Antibody Fv design against an Actinomycetes ankyrin repeat protein

The binder, an antibody Fv, covers a surface of helices and adjoining loops on an ankyrin repeat domain-containing protein from Actinomycetes. All structures and binding effects here are computed, not measured.

Target sequence: MNSDLSPTHSAVELGNLVELHRLLLAGADVHEEHDGLTLLHAAVDAEIDSHTQTGKPLHVDATALLLAHGADPQRKSGGGSGVSAHHMAFVSGHWLACALFEAWTARSQSGS

Starting Fv: VH: EVQLQQSGAELVRPGALVKLSCKASGFKSTRYKEHWVKQRPEQGLEWIGRIRLRVGRIIYDPKFQGKASITADTSSNTAYLQLSSLTSEDTAVYYCARFDHGTFKFSPDYWGQGTSVTVSS VL: DIQMTQSPASLSVSVGETVTITCRASENIYLNLAWYQQKQGKSPQLLVYAADSLADGVPSRFSGSGSGTQYSLKINSLQSEDFGNYYCQHLDAFYRITFGGGTKLEIK

In silico complex, binder last:
Amino acid sequence: MNSDLSPTHSAVELGNLVELHRLLLAGADVHEEHDGLTLLHAAVDAEIDSHTQTGKPLHVDATALLLAHGADPQRKSGGGSGVSAHHMAFVSGHWLACALFEAWTARSQSGS
Amino acid sequence: EVQLQQSGAELVRPGALVKLSCKASGFKSTRYKEHWVKQRPEQGLEWIGRIRLRVGRIIYDPKFQGKASITADTSSNTAYLQLSSLTSEDTAVYYCARFDHGTFKFSPDYWGQGTSVTVSS
Amino acid sequence: DIQMTQSPASLSVSVGETVTITCRASENIYLNLAWYQQKQGKSPQLLVYAADSLADGVPSRFSGSGSGTQYSLKINSLQSEDFGNYYCQHLDAFYRITFGGGTKLEIK
């Protein structure tokens, strides 16, 4: 029980983008929290962890897919008591996710 | 209810190897990052490294590369710190720690009770 | 690498006094700063996180403040149970923890 992640959170944690995409198209809740994290928080966390541990370039493939399915970079973790995924990306030095969130938000506000 | 329970004190000789354990209970998942911290007598806190339990990724402070080895057994919810080639500089209390992932406080707020390691000839 | 310089290294004060401990970072750490209390023979206990947020159960006589590179922990109306060691802590972009050198708070 404590070791089980939901299918969407498991897909994000393991970097299985094919499975994440399939689940979201099948109607999975893009706002789902698990252990107080939204999918977007989980994606940002996994991306920066992979970069720092392996030295591979930062990437935003999971975060971009989640945005396209309606994830909100301003939604706070911990049921509202935590921080947004945008804030988490900023303090963690995930500059590429920050750039994506800023561009995404600006485009949404300027023209719907 | 949430606990990090560490293994008992160790008295060992120089050059030996010791493996310390940290068993977690009451936590809801294995997604937590677990940190190890060293404190020599009358000294400050030194970060050794951390492990991302679910995927097994590890980062060490460069000062502990080759000295420390962090591992975990998720089936028993236990993390380990192995110290090799012990010297008097390794005499210290060693702590394991986790932070609350859901509130994302950017700091550990669950700490084990510490394990004392004494290296003496 | 970000370096944390904590001061003073030690402080001898009486019960009832107000004390301030400071921590200076080598670059902007964007409020990502915590404070710990450690009593002799015990593990560290989180007092403040995110520069100014009190951890659960911490008395209101403790407060954190600061921004940019300079942060402070203030203890109003010092109690006998407040003597011990204090550490600042930063978590960097690589999820590495850096501690300040510590402040020993002793009874005068």

Numbering is sequential along each chain, not by an antibody scheme. Binder residues are labelled heavy-chain or light-chain, and unlabelled residues are the target's. Each candidate is built on the current lead, initially the starting Fv.

1. The first candidate combines heavy-chain H101F and G102L in CDR-H3 with light-chain N32Q in CDR-L1. The starting Fv has no reliable placement, so the old contacts are unknown. The modelled complex is likely far tighter, and this becomes the current lead. Heavy-chain Phe101 rests on Leu37, Asp45 and Met88, and light-chain Gln32 on Val91. Heavy-chain Leu102 lies against Leu37, His41 and Ser77 and makes a backbone hydrogen bond with Val83. Burying nonpolar surface probably anchors CDR-H3, though the mutations share the credit.

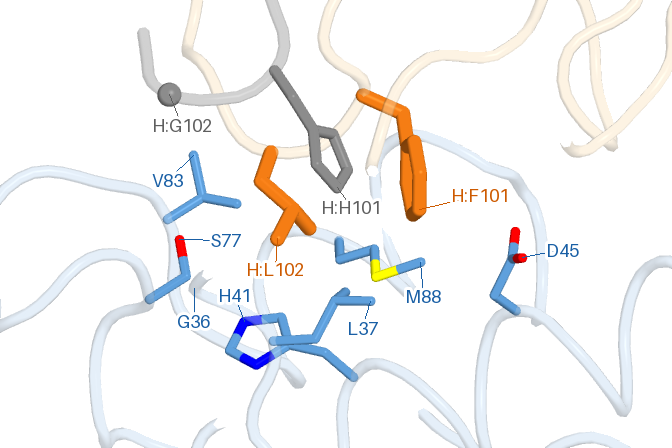
Heavy-chain G102L and H101F near Leu37, His41 and Met88, with the old binder laid onto the new pose, old side chains gray, new ones orange and target residues blue. Each close-up shows one of several predicted models, with close polar atoms joined by dashes; a bond that most other predictions lack is treated as absent in the text.

2. Light-chain F94I changes a CDR-L3 phenylalanine that lies against Ile48 and His51 and bonds backbone to backbone with Ser92. We'd expect weaker binding than the current lead's. Isoleucine keeps the side-chain contacts and adds Thr52, but the hydrogen bond is lost. Its branching close to the backbone may hinder that bond.

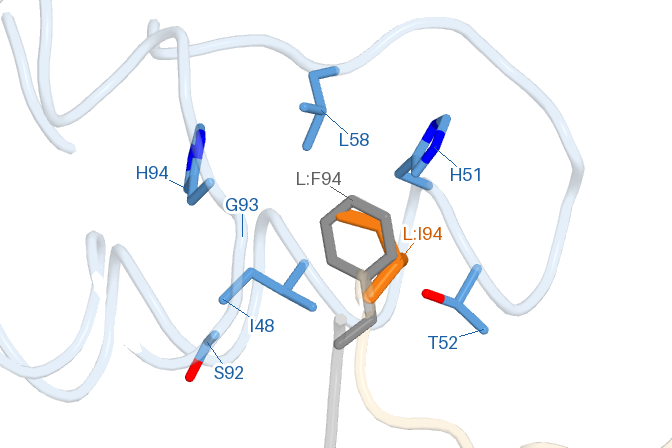
Light-chain F94I with Ile48, His51, Thr52 and Ser92.

3. This candidate carries heavy-chain R57G and T103L and light-chain R96S. In CDR-H2, heavy-chain Arg57 forms salt bridges with Glu13, Asp45 and Asp49, bonds to the Glu13 backbone and rests on Ala46. The other two only graze Val83 and Thr52, respectively. With these mutations, we predict much looser binding. The glycine just brushes Gln53, the leucine brushes Ser81, and the serine has no stable contact. Losing the arginine's charge pairing is the likeliest cause, though it is not isolated.

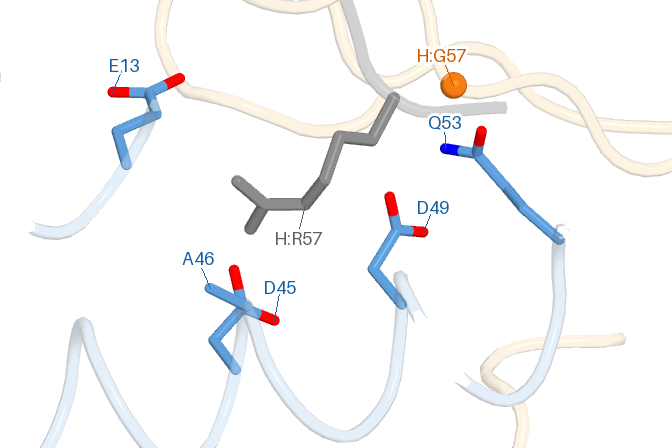
Heavy-chain R57G with Glu13, Asp45, Asp49 and Gln53.

4. Heavy-chain R57K swaps the same arginine for lysine, while heavy-chain F106N replaces a CDR-H3 ring lying on His87 and Val91. Predicted affinity is sharply down, and the Fv can no longer be placed reliably. Lysine keeps the charge but lacks arginine's broad hydrogen-bonding group, and asparagine gives up nonpolar surface. Either could be responsible.

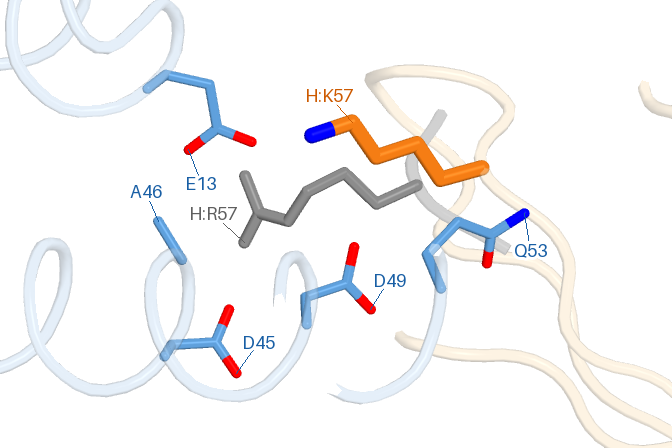
Heavy-chain R57K with Glu13, Asp45, Ala46 and Asp49.

5. Heavy-chain L102H alone replaces the leucine against Leu37, His41 and Ser77, whose backbone pairs with Val83. The modelled complex is likely far looser than with the current lead. Histidine finds no lasting contact, the pose shifts, and heavy-chain Arg57 loses its bonds to Glu13. A flat, polar ring apparently cannot fill a site that suits leucine.

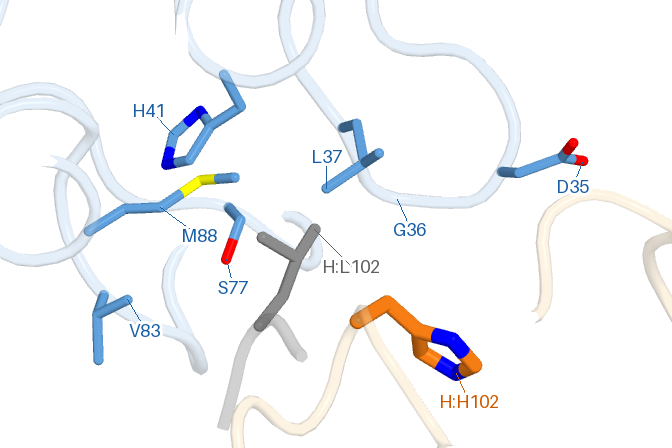
Heavy-chain L102H with Leu37, His41, Ser77 and Val83.

6. Heavy-chain R57N comes with light-chain A93H and F94S. The arginine bridges Glu13, Asp45 and Asp49, the alanine grazes Ser92, and the phenylalanine meets Ile48, His51 and the Ser92 backbone. We'd expect much weaker binding, and no dependable pose emerges. Neutral asparagine cannot form salt bridges, a plausible cause, though the light-chain mutations may contribute.

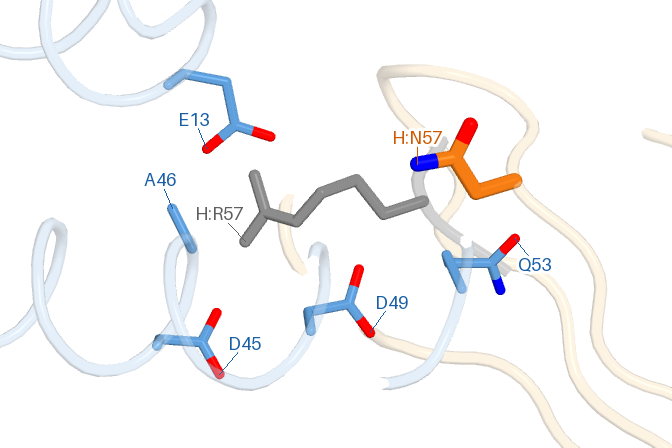
Heavy-chain R57N with Glu13, Asp45, Ala46 and Asp49.

7. Light-chain F94G removes the side chain lying on Ile48 and His51, at the position whose backbone bonds to Ser92. Here we predict tighter binding, and the candidate becomes the current lead. Glycine keeps the backbone bond, while new salt bridges link heavy-chain Lys33 to Asp49 and heavy-chain Arg54 to Asp4. Taken with the isoleucine result, this suggests the backbone bond matters more than bulk, and a flexible loop may let the Fv settle better.

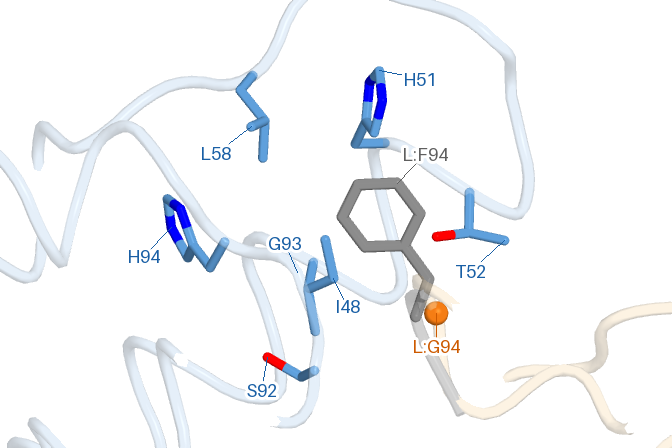
Light-chain F94G with Ile48, His51 and Ser92.

8. Heavy-chain K33Y replaces the CDR-H1 lysine that pairs with Asp45 and Asp49. Computed affinity is down against the current lead. Tyrosine touches and hydrogen bonds to Asp45, but the lysine's salt bridges go, as does the one from heavy-chain Arg57 to Glu13. A neutral hydroxyl seems a poor substitute for positive charge among these acids.

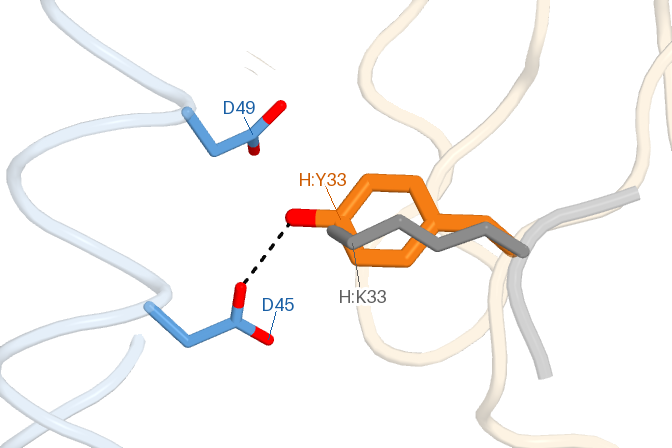
Heavy-chain K33Y with Asp45 and Asp49.

9. Heavy-chain R52Y and F104E replace a CDR-H2 arginine paired with Glu13 and Asp45 and a CDR-H3 phenylalanine on Gly82, Val83 and His87. The modelled complex is likely about as tight as with the current lead. Tyrosine only skims Leu37, Asp45 and Asp49, and glutamate skims Val83. Heavy-chain Arg54 picks up a salt bridge with Glu13, which may compensate.

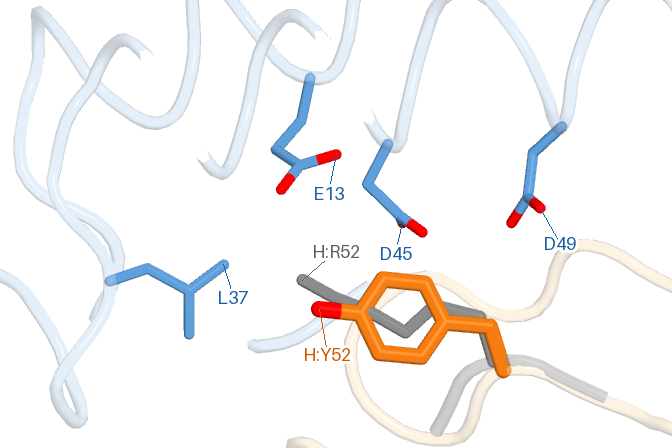
Heavy-chain R52Y with Glu13, Leu37, Asp45 and Asp49.

10. Heavy-chain F104E again removes the ring on Gly82, Val83 and His87, now with light-chain A93T, where alanine grazes Ser92 and Gly93. We'd expect stronger binding, and both mutations enter the current lead. Glutamate hardly meets Val83, and threonine adds light contact with Ile48 and Thr52. Heavy-chain Leu102 gains backbone hydrogen bonds with Ser77 and Val83, and heavy-chain Phe106 reaches Val83. CDR-H3 may therefore seat better, but neither mutation can be credited alone.

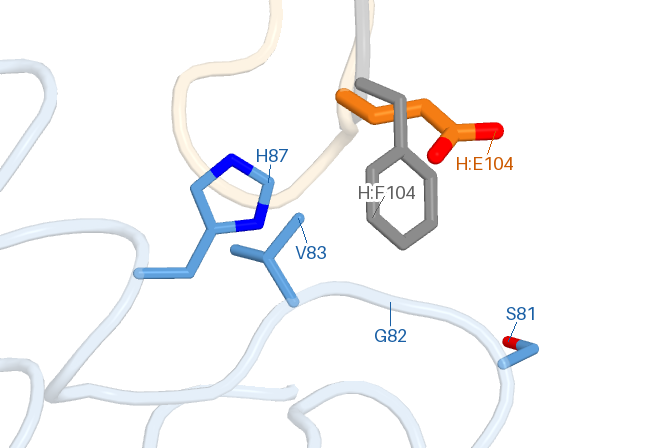
Heavy-chain F104E with Gly82, Val83 and His87.

11. This candidate combines heavy-chain R54D and F106V with light-chain T93H. The arginine rests on Leu5, the phenylalanine covers Val83, His87 and Val91, and the threonine skims Ile48, Thr52, Ser92 and Gly93. We predict steady binding, so the current lead stays. Aspartate makes a backbone bond with Asn2, valine keeps only Val91, and histidine lies on Gly93. Heavy-chain Leu102 loses its bond with Val83, so gains and losses may cancel.

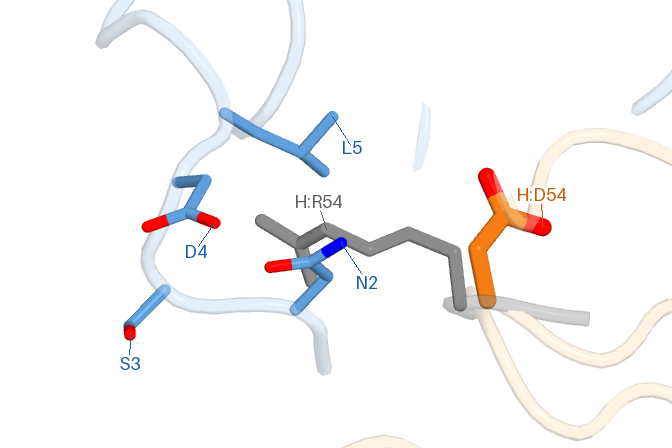
Heavy-chain R54D with Asn2, Asp4 and Leu5.

12. Heavy-chain R50T and R52K change CDR-H2 arginines, the first paired with Asp49 and the second with Glu13 and Asp45. Predicted affinity is down. Lysine bridges all three acids, but threonine holds no contact, and heavy-chain Thr30 and Arg31 lose backbone bonds to Asp35. The missing charge at heavy-chain position 50 is the more likely culprit.

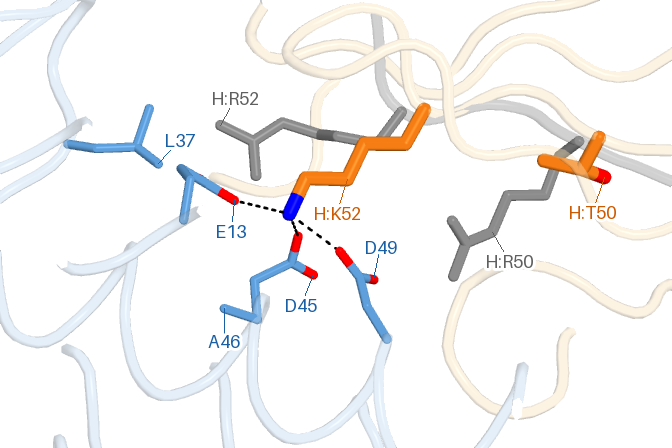
Heavy-chain R52K and R50T with Glu13, Asp45 and Asp49.

13. Heavy-chain R54Y, I58E and E104D change residues that respectively rest on Leu5, bond through the backbone to Gln53, and graze Val83. The modelled complex is likely no different in strength from the current lead's. Tyrosine lies on Asn2, and the other two keep their predecessors' contacts, although heavy-chain Arg31 loses contacts with Asp35. These side chains appear to contribute little.

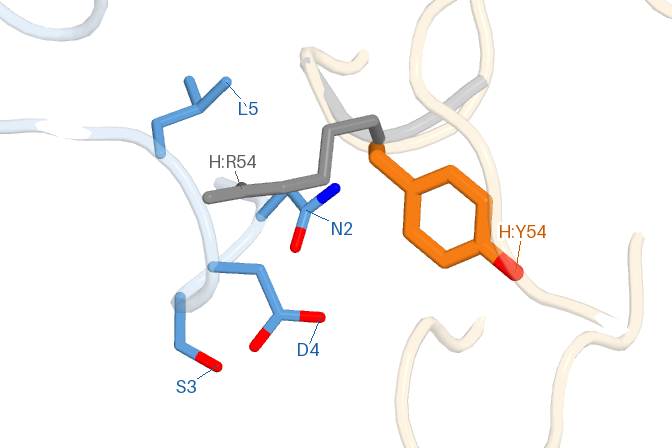
Heavy-chain R54Y with Asn2, Asp4 and Leu5.

14. Heavy-chain V55T joins light-chain Y30K and Y95I, at residues lying on Glu13, Phe90 and Ser92, respectively. We'd expect far weaker binding than the current lead's. Threonine stays on Glu13, lysine leaves Phe90, and isoleucine moves to Asp49 and Thr52. Salt bridges from heavy-chain Lys33 to Asp49 and heavy-chain Arg57 to Asp45 disappear. Lost aromatic packing and disturbed charge pairing could both contribute.

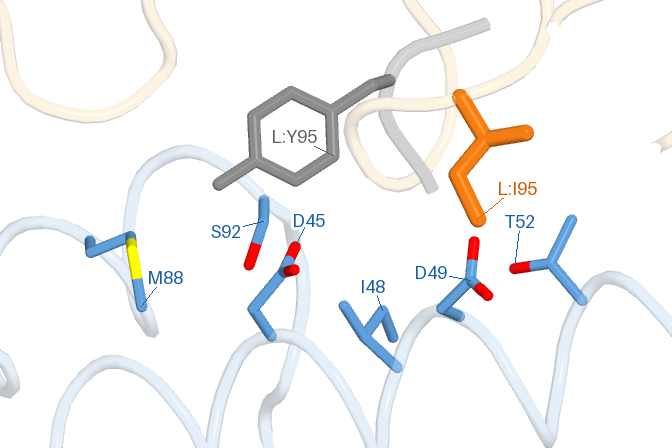
Light-chain Y95I with Asp49, Thr52 and Ser92.

15. Heavy-chain S29E and R50D come with light-chain Y30F. The serine grazes Asp35, the arginine pairs with Asp49, and the tyrosine lies on Phe90. With these mutations, we predict looser binding. Phenylalanine keeps the Phe90 contact, but neither new acid engages the target, and heavy-chain Arg31 loses its hydrogen bonds to Asp35. Repulsion from the target's aspartates is a reasonable explanation.

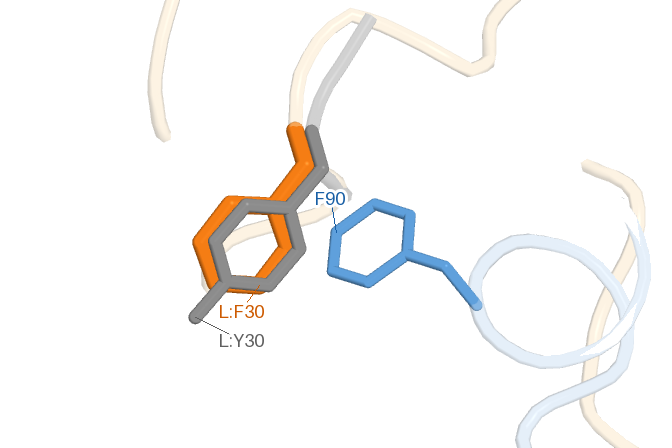
Light-chain Y30F with Phe90.

16. Heavy-chain E104I replaces the glutamate that skims Val83. Computed affinity is flat, and the current lead stays. Isoleucine sits more fully on Val83, while heavy-chain Arg31 loses contact with Leu37. Extra nonpolar contact here seems to add little, and the negative charge looks dispensable.

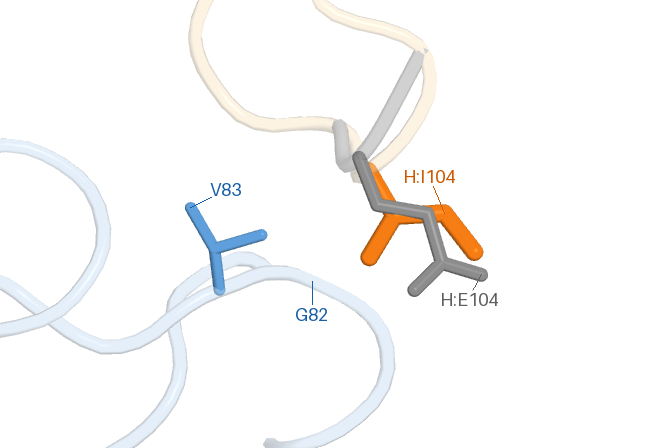
Heavy-chain E104I with Gly82 and Val83.

The best design overall is candidate 10, with heavy-chain H101F, G102L and F104E and light-chain N32Q, A93T and F94G. It has a confidently modelled interface and is predicted to bind far better than the starting Fv.

Final Fv: VH: EVQLQQSGAELVRPGALVKLSCKASGFKSTRYKEHWVKQRPEQGLEWIGRIRLRVGRIIYDPKFQGKASITADTSSNTAYLQLSSLTSEDTAVYYCARFDFLTEKFSPDYWGQGTSVTVSS VL: DIQMTQSPASLSVSVGETVTITCRASENIYLQLAWYQQKQGKSPQLLVYAADSLADGVPSRFSGSGSGTQYSLKINSLQSEDFGNYYCQHLDTGYRITFGGGTKLEIK

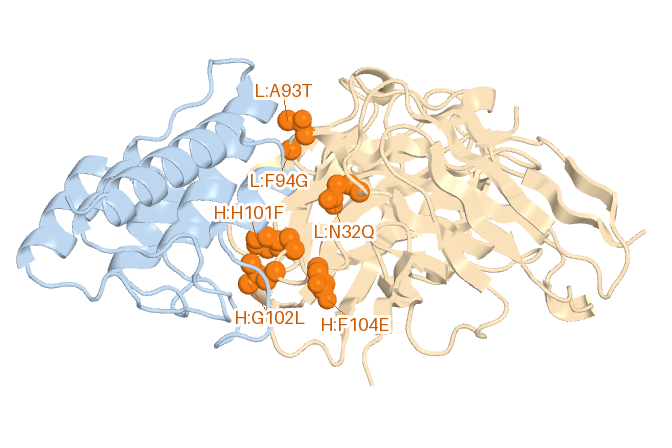
The whole final complex, with the target pale blue, the binder pale orange and side chains that differ from the start as orange spheres.

The predictions favor positive charge facing Glu13, Asp45 and Asp49, supplied by heavy-chain Lys33, Arg50 and Arg57. Heavy-chain Arg52 joins them but looks more replaceable, and heavy-chain Arg31 holds Asp35. Only Lys33 of this heavy-chain group is mutated alone, so the other roles are less certain.

They also favor nonpolar CDR-H3 side chains: heavy-chain Phe101 and Leu102 around Leu37, His41 and Met88, and heavy-chain position 106 on Val91. An aromatic ring at light-chain position 30 appears to suit Phe90, and glycine at light-chain position 94 preserves the backbone bond to Ser92. Heavy-chain positions 54 and 104 seem tolerant. The mutations to avoid are those that remove or reverse charge at heavy-chain positions 33 and 50, replace heavy-chain Arg57, or put histidine at heavy-chain position 102 or isoleucine at light-chain position 94.